A nanobody series against a two component regulator propeller from Phocaeicola coprocola

The starting design is a 117-residue nanobody (VHH) that meets its target with framework residues as well as all three CDR loops. The target is the two component regulator propeller of Phocaeicola coprocola, and the sequence used may be a single domain of it. All structures and outcomes described here are model predictions, not experimental results.

Target: MYIIFILWGCGEKEKTGNLGETKLYFDERLSSISADGDSAFWIGSEAGDIWYMKQRRLQPYNIGADRIYKVVTDSVLSDVRICWIGIRNSGLQKWALGEENVRLVEKYPICNKGCNYSVYDILLTDKKVYVATSQGLYAMSHSEKDSLKLIFLQITVKLHVPVSRLS

Starting design: QVQLQESGGGLVQPGGSLRLSCAASGFTLGDGPNRWYRQAPGEEREFVAFISASGDLINYADSVKGRFTISRDNGKNTLYLQMNSLKPEDTAVYFCVANLNDFTLSWGQGTQVTVSS

Predicted structure:
Amino acid sequence: MYIIFILWGCGEKEKTGNLGETKLYFDERLSSISADGDSAFWIGSEAGDIWYMKQRRLQPYNIGADRIYKVVTDSVLSDVRICWIGIRNSGLQKWALGEENVRLVEKYPICNKGCNYSVYDILLTDKKVYVATSQGLYAMSHSEKDSLKLIFLQITVKLHVPVSRLS
Amino acid sequence: QVQLQESGGGLVQPGGSLRLSCAASGFTLGDGPNRWYRQAPGEEREFVAFISASGDLINYADSVKGRFTISRDNGKNTLYLQMNSLKPEDTAVYFCVANLNDFTLSWGQGTQVTVSS
């Protein structure tokens, strides 16, 4: 049993005064947390599961992926969130996350033969999508369909690790 | 008593095929999504394949796409991984993984797959 560390400061807790923390128990390893505005956030796991927390509700999404490093909401249409997702060895992907279904919108390769790469972080601006990857820093246009272009070659620091290493 | 039992691993030459099975007891596989993961010696576990509870969403790691097929027989409460065109890089312990609920996974003990020339 895991003691969850997520507290949300919704107005309901403030109104009651006597309510304690709400504890959620996860029995899988969590790998990321990302704010979505002032009152919501994304949670990702090492097993590719995603949860959206808002207003004391936790919505699960199972997309079938490796370790989740980052989830960022791009837009919301009705009950569907269009999200950028950074994934271990599966690159940058855009997904439609709805209440009753999930759908892959697009994968963003960085080489012609679909080489595997990891995405560690995603920064959205009005004009650009910036992506920190295992192969360097990439960007593309946010407002037009585009492809990832290398901005900086990533400098990889090799770590002495008994069971794994970065290259 | 929740249990996942993998079987079907073994030694095979490059280019060969194996079919892994994962029998579940104490719960129903099709009530949640199911996964295969693998772990090579000295490596972290890596995602291989996913099938949703409904079966409508199926995903694969890019390294196995086109060669591996995940399927589930709900009548037998069994998950499968058909592995074709095996390569030495596929050598690993393969794990069946199932959701018991939205927050809890169950992992099998794993079955060894060895691909050697």
């Amino acid at each position: 049993m895991y003691i969850i560390f997520i507290l949300w400061g919704c107005g309901e807790k403030e109104k009651t005064g006597n309510l304690g923390e709400t504890k959620l128990y996860f029995d899988e390893r969590l790998s990321s947390i990302s704010a979505d505005g002032d009152s919501a956030f994304w949670i990702g796991s090492e097993a590719g599961d995603i949860w959206y927390m808002k207003q004391r509700r936790l919505q699960p999404y199972n997309i079938g992926a490796d370790r989740i490093y980052k989830v960022v909401t791009d837009s919301v249409l009705s009950d569907v969130r269009i999200c950028w997702i950074g994934i271990r060895n599966s690159g940058l992907q855009k997904w439609a996350l709805g209440e009753e279904n999930v759908r892959l919108v697009e994968k963003y390769p960085i080489c012609n033969k679909g080489c595997n790469y990891s995405v560690y972080d995603i920064l959205l601006t009005d004009k650009k999508v910036y992506v920190a990857t295992s192969q360097g820093l990439y960007a593309m246009s946010h407002s037009e369909k585009d492809s990832l272009k290398l901005i900086f070659l990533q400098i990889t620091v090799k770590l002495h690790v008994p069971v794994s290493r970065l290259s | 008593q929740v249990q996942l039992q993998e079987s079907g691993g073994g030694l095979v030459q490059p280019g060969g095929s194996l079919r892994l099975s994962c029998a579940a007891s104490g719960f129903t596989l099709g009530d949640g999504p199911n996964r295969w993961y693998r772990q090579a010696p000295g490596e972290e576990r890596e995602f291989v394949a996913f099938i949703s509870a409904s079966g409508d969403l199926i995903n694969y790691a890019d390294s196995v796409k086109g060669r591996f097929t995940i399927s589930r027989d709900n009548g037998k409460n069994t998950l499968y991984l058909q592995m074709n065109s095996l390569k030495p890089e596929d050598t690993a312990v393969y794990f069946c993984v199932a959701n018991l609920n939205d927050f809890t996974l169950s992992w099998g003990q794993g079955t060894q797959v060895t691909v050697s020339s």

Numbering is sequential along each chain and follows no antibody scheme. Binder F47, F50, L57 and N59 gather around the target loop running from N62 to D66, while binder R35 and Y37 hydrogen-bond to the backbone of target A47. CDR3 lies against target F26, D27 and E28 and the strand residues W51, L58 and P60. Framework E44 forms salt bridges with target R67 and R88. Each mutant is built on the incumbent, the best design so far, and compared with it. All edits are to the binder.

The first mutant is F50->L + L57->R, in CDR2. F50 packs on target N62, I63 and G64, and L57 on target I63 and W95. In this variant, predicted recognition of the target is far poorer than in the incumbent, and no reliable pose emerges. A smaller side chain and a new charge may both weaken the nonpolar cover over target I63, though their effects cannot be separated.

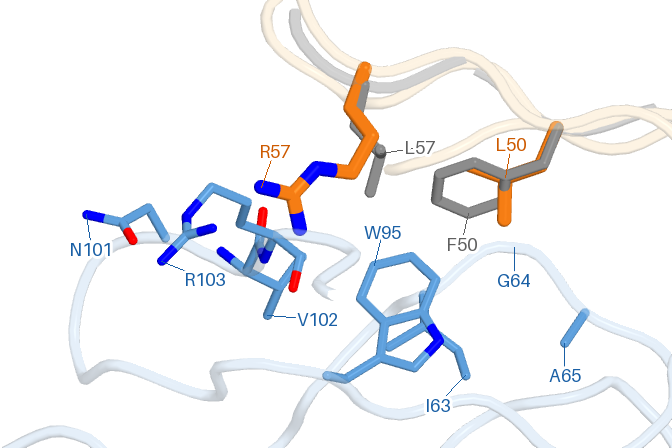
F50->L + L57->R near target I63, G64 and W95, with old side chains in gray, new ones in orange and target residues in blue. In every panel, a dashed line is a polar contact in that particular model; the text follows the consensus of the predictions, so the two can differ.

F103->K + T104->N alters CDR3. F103 rests against target F26, W51 and L58 and shares a backbone hydrogen bond with target D27, which T104 also touches. The variant shows much poorer predicted binding and cannot be placed with confidence. Lysine plausibly suits this hydrophobic patch badly, but the edit at 104 may contribute.

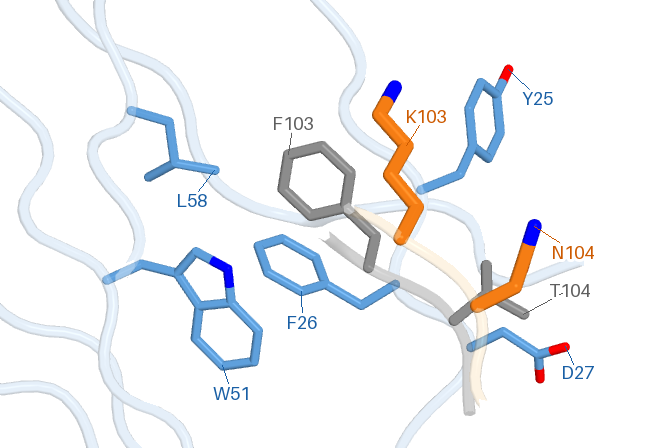
F103->K + T104->N with target F26, D27, W51 and L58.

N59->D + F103->Y pairs the same aromatic position with CDR2 residue N59, which hydrogen-bonds to the backbone of target I63 and G64. The prediction on the target is a large impairment, with no dependable binding mode. Aspartate cannot donate a hydrogen bond as the amide can, and tyrosine brings a hydroxyl to a nonpolar patch. Either could be responsible.

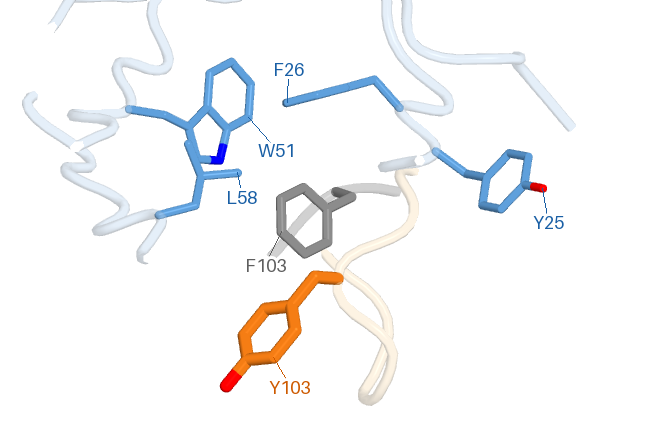
F103->Y with target Y25, F26, W51 and L58.

Next, P33->F + R35->N is examined in CDR1. P33 touches target N62, and R35 adds a salt bridge with target D49 to its hydrogen bond with target A47. Modelled binding is greatly diminished, and the pose becomes uncertain. Asparagine lacks arginine's charge and reach, while replacing the proline may also reshape the loop.

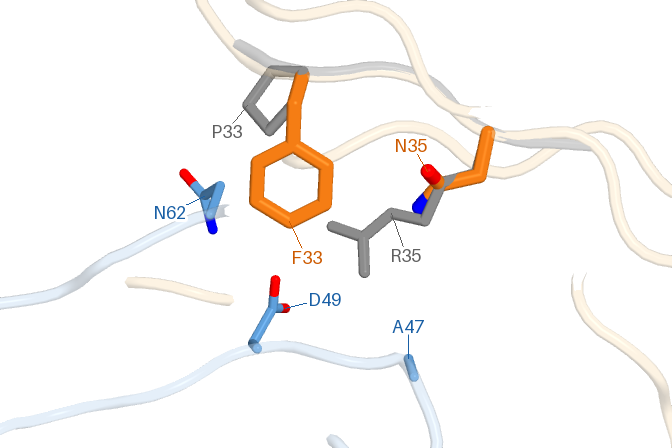
P33->F + R35->N with target A47, D49 and N62.

R35->W changes only the arginine that engages target A47 and D49. The mutant is classified as strongly affinity-reducing in the prediction and yields no credible complex. Tryptophan is large but cannot form a salt bridge, which suggests that bulk is no substitute for a flexible positive side chain here.

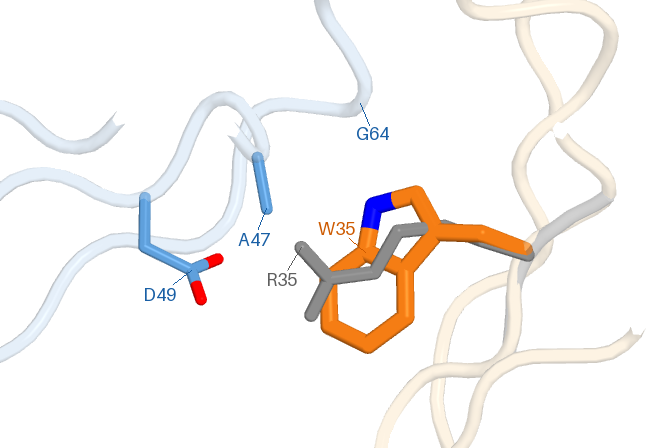
R35->W with target A47, D49 and G64.

N59->Q lengthens by one methylene the amide that bonds to the backbone of target I63 and G64. Predicted recognition falls far below that of the incumbent, with no settled pose. Since the functional group is unchanged, the likely issue is geometry: backbone partners have little freedom to move toward a displaced amide.

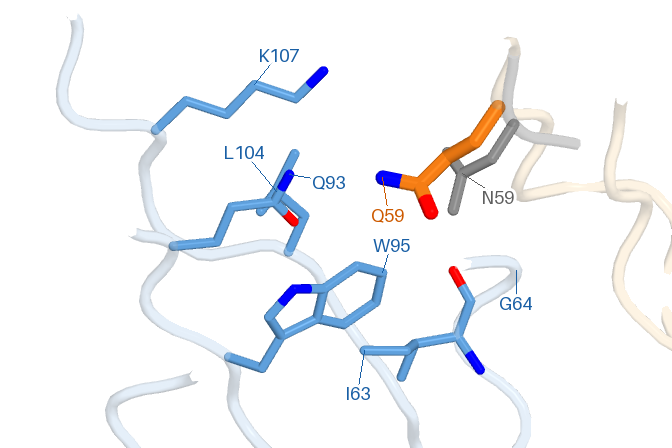
N59->Q with target I63, G64, W95 and K107.

N99->T replaces a CDR3 residue that only grazes target D49 and N62. The variant shows far poorer computed binding, and its position on the target is unresolved. Such light contacts do not explain the loss. A branched side chain may disturb the base of the loop.

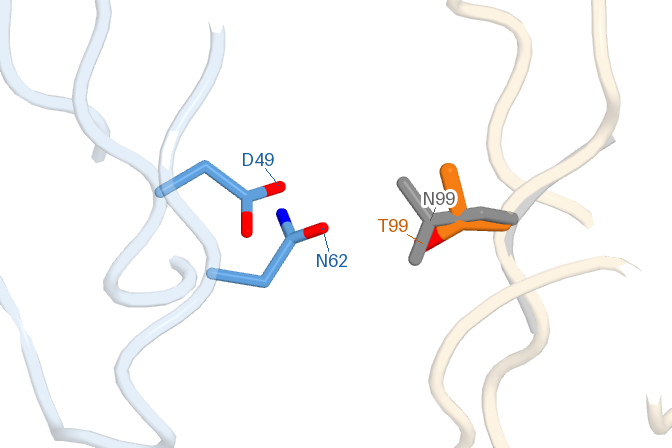
N99->T with target D49 and N62.

D102->L + T104->S also lies in CDR3. D102 packs on target P60 and hydrogen-bonds through its backbone to target W51, while T104 touches target D27. On the target this is a predicted improvement, and the mutant becomes the incumbent. The new residues keep the same contacts, and elsewhere binder F50 loses touch with target I63, as does binder L57 with target W95. The contacts therefore do not account for the gain. Removing a negative charge from beside a proline on an acidic surface may help, but neither edit is tested alone.

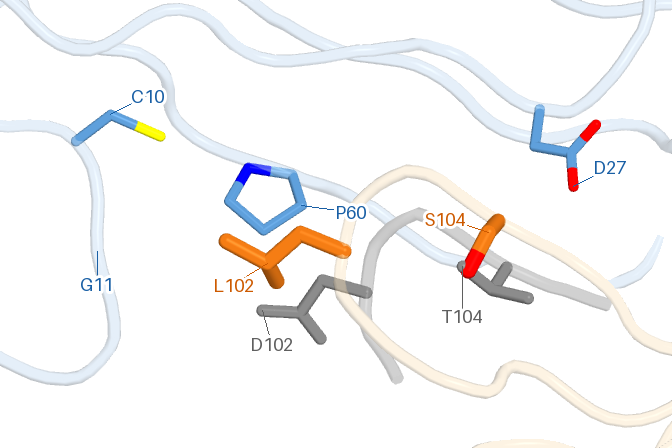
D102->L + T104->S with target C10, G11, D27 and P60.

N59->S is examined on this new background, where N59 both packs on target G64 and bonds to the backbone of target I63 and G64. Expected binding is sharply diminished, and no trustworthy pose remains. Serine can form hydrogen bonds but is probably too short to reproduce those of asparagine.

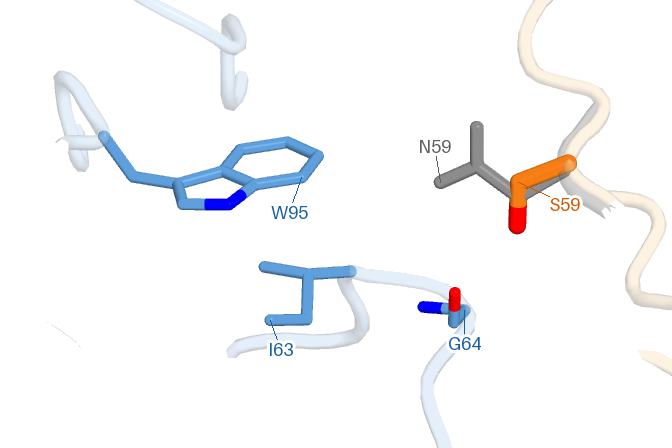
N59->S with target I63, G64 and W95.

N59->I + F103->R replaces that backbone-binding amide together with the ring that now rests on target F26 and L58. The predicted classification is strongly affinity-reducing, without a well-defined complex. Isoleucine has no side-chain hydrogen-bonding group, and arginine brings charge to a hydrophobic patch. Because single edits at 59 already do comparable harm, the result says little about arginine itself.

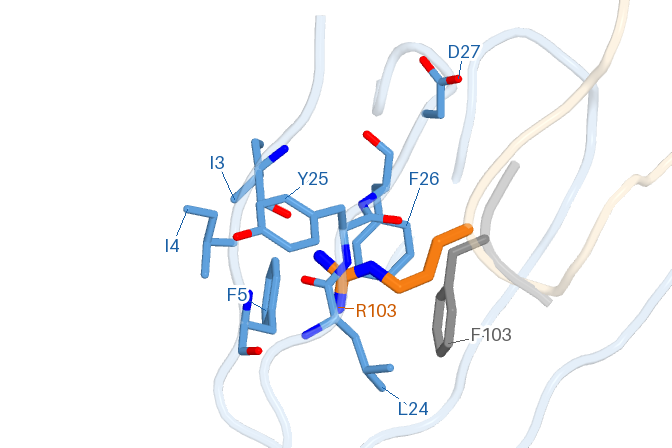
F103->R with target L24, Y25, F26 and D27.

In L102->T + L105->I, the first leucine packs on target P60 and bonds through its backbone to target W51, and the second lies against target E28. Predicted recognition is about equal to that of the incumbent, which is retained. T102 keeps the leucine's contacts, hydrogen-bonds to target W8 and the backbone of target I6, and packs on that tryptophan. I105 still touches target E28, and binder R35 gains packing on target A47. The new hydrogen bonds may merely repay the cost of taking polar groups out of water, or the edits may offset each other.

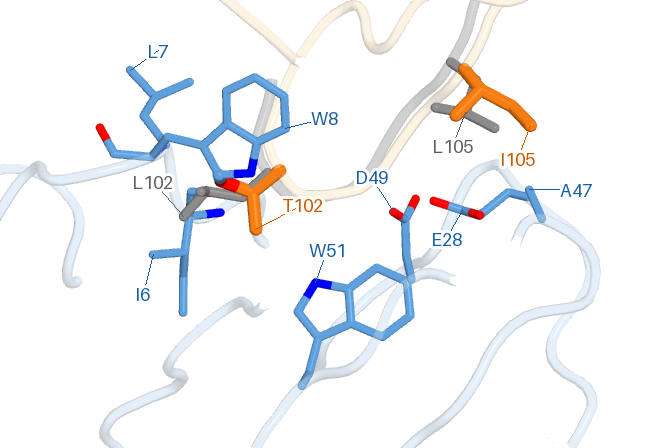
L102->T + L105->I with target I6, W8, E28 and W51.

R35->S + L105->M changes the partner of target A47 and D49 along with the leucine on target E28. The variant shows much poorer modelled binding and no convincing pose. Loss of the salt bridge is the likelier cause, given the earlier edits at 35, although the methionine is not assessed separately.

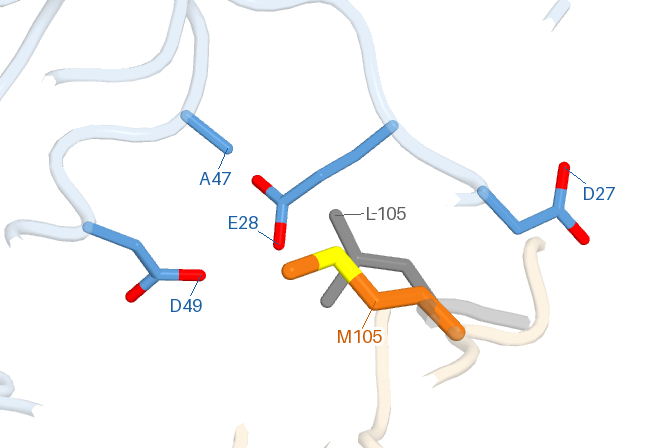
L105->M with target D27, E28, A47 and D49.

N99->R returns to the CDR3 asparagine, which in the incumbent just brushes target D49. The predicted effect is an improvement, and the mutant becomes the incumbent. R99 forms salt bridges with target E28 and D49. Binder F50 also regains target I63, and binder L102 adds packing on target W51 and L58. This single edit suggests that a long, positive side chain can exploit acidic groups that neither asparagine nor threonine can pair with by charge.

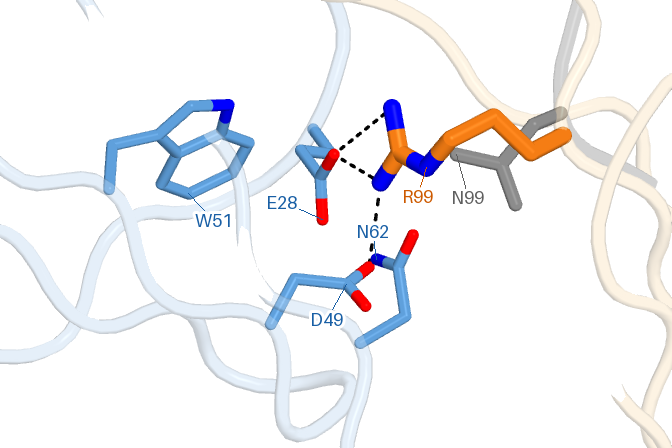
N99->R with target E28, D49, W51 and N62.

L102->I + F103->L is then examined. L102 now packs on target W51, L58 and P60, and F103 on target L7, L24, F26 and L58. Predicted binding is enhanced, and both edits are carried forward. I102 packs only on target P60, and L103 on target I6 and F26, while the backbone hydrogen bonds to target W51 and D27 persist. Packing is no more extensive, so the contacts leave the gain unexplained. The pair may simply fit with less strain, and an aromatic ring at 103 appears dispensable.

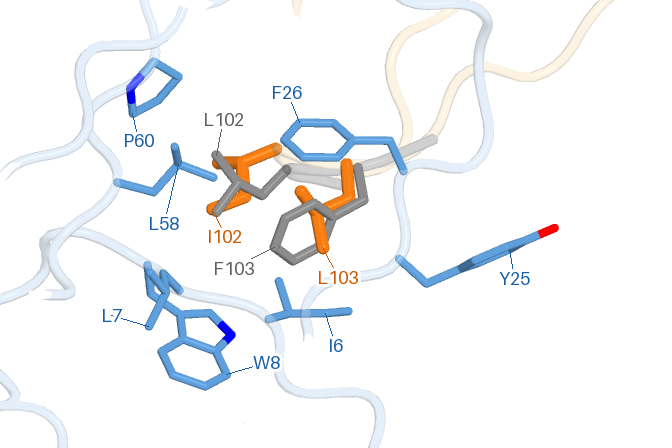
L102->I + F103->L with target I6, F26, L58 and P60.

R35->I + N59->H replaces the arginine that holds target A47 and D49 and the asparagine that holds target I63 and G64. The mutant is predicted to be strongly affinity-reducing, and no secure pose is found. Isoleucine cannot pair with an aspartate, and histidine's ring probably misplaces the hydrogen-bonding atoms, so either edit might suffice.

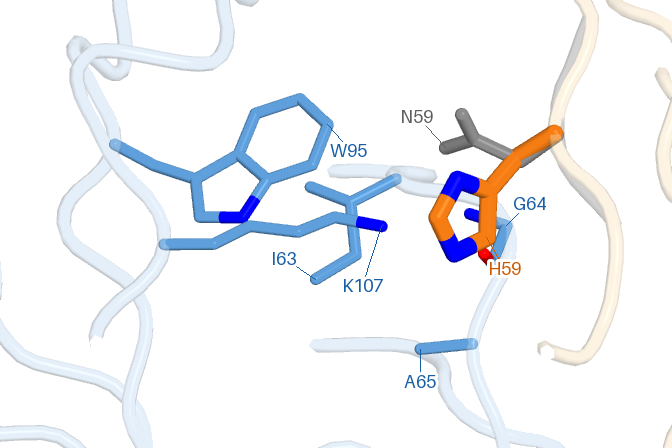
N59->H with target I63, G64, A65 and W95.

The best design overall is the L102->I + F103->L mutant. Relative to the start it carries N99->R + D102->I + F103->L + T104->S, all in CDR3. Its predicted binding is far better than that of the starting design, and its interface is modelled with confidence.

Final design: QVQLQESGGGLVQPGGSLRLSCAASGFTLGDGPNRWYRQAPGEEREFVAFISASGDLINYADSVKGRFTISRDNGKNTLYLQMNSLKPEDTAVYFCVARLNILSLSWGQGTQVTVSS

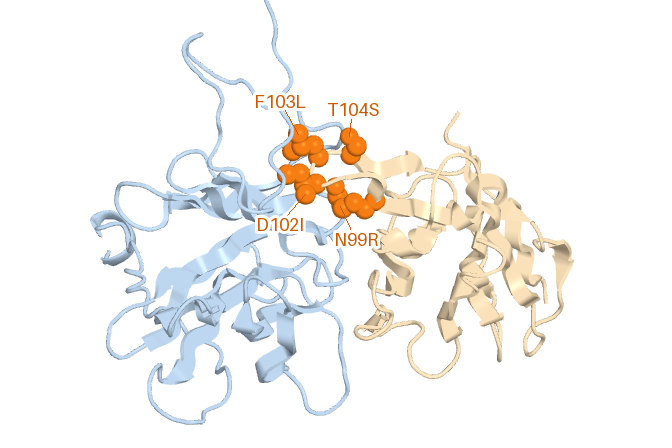
The final complex, with the target in pale blue, the binder in pale orange and side chains that differ from the start as orange spheres.

For this target, the predictions favor arginine at binder positions 35 and 99, facing target D49 and, from 99, target E28 as well. They also favor asparagine at binder 59 for the backbone of target I63 and G64. Every mutant that alters 35 or 59 fares far worse in the models, even with the conservative glutamine at 59, and threonine at 99 is also to be avoided.

In CDR3, the predictions favor an uncharged residue at 102 against target P60 and a hydrophobic one at 103 against target F26, with backbone hydrogen bonds to target W51 and D27 intact. Isoleucine and leucine are the best pair seen, with serine at 104 and leucine at 105. Charged or hydroxyl-bearing residues at 103 appear only in poorly scoring double mutants, so the case against them is indirect. The same caution applies to keeping binder F50 and L57 over target I63, and binder P33 on target N62. Framework Y37, E44, F47 and D62 also contact the target in the final model, but remain untested.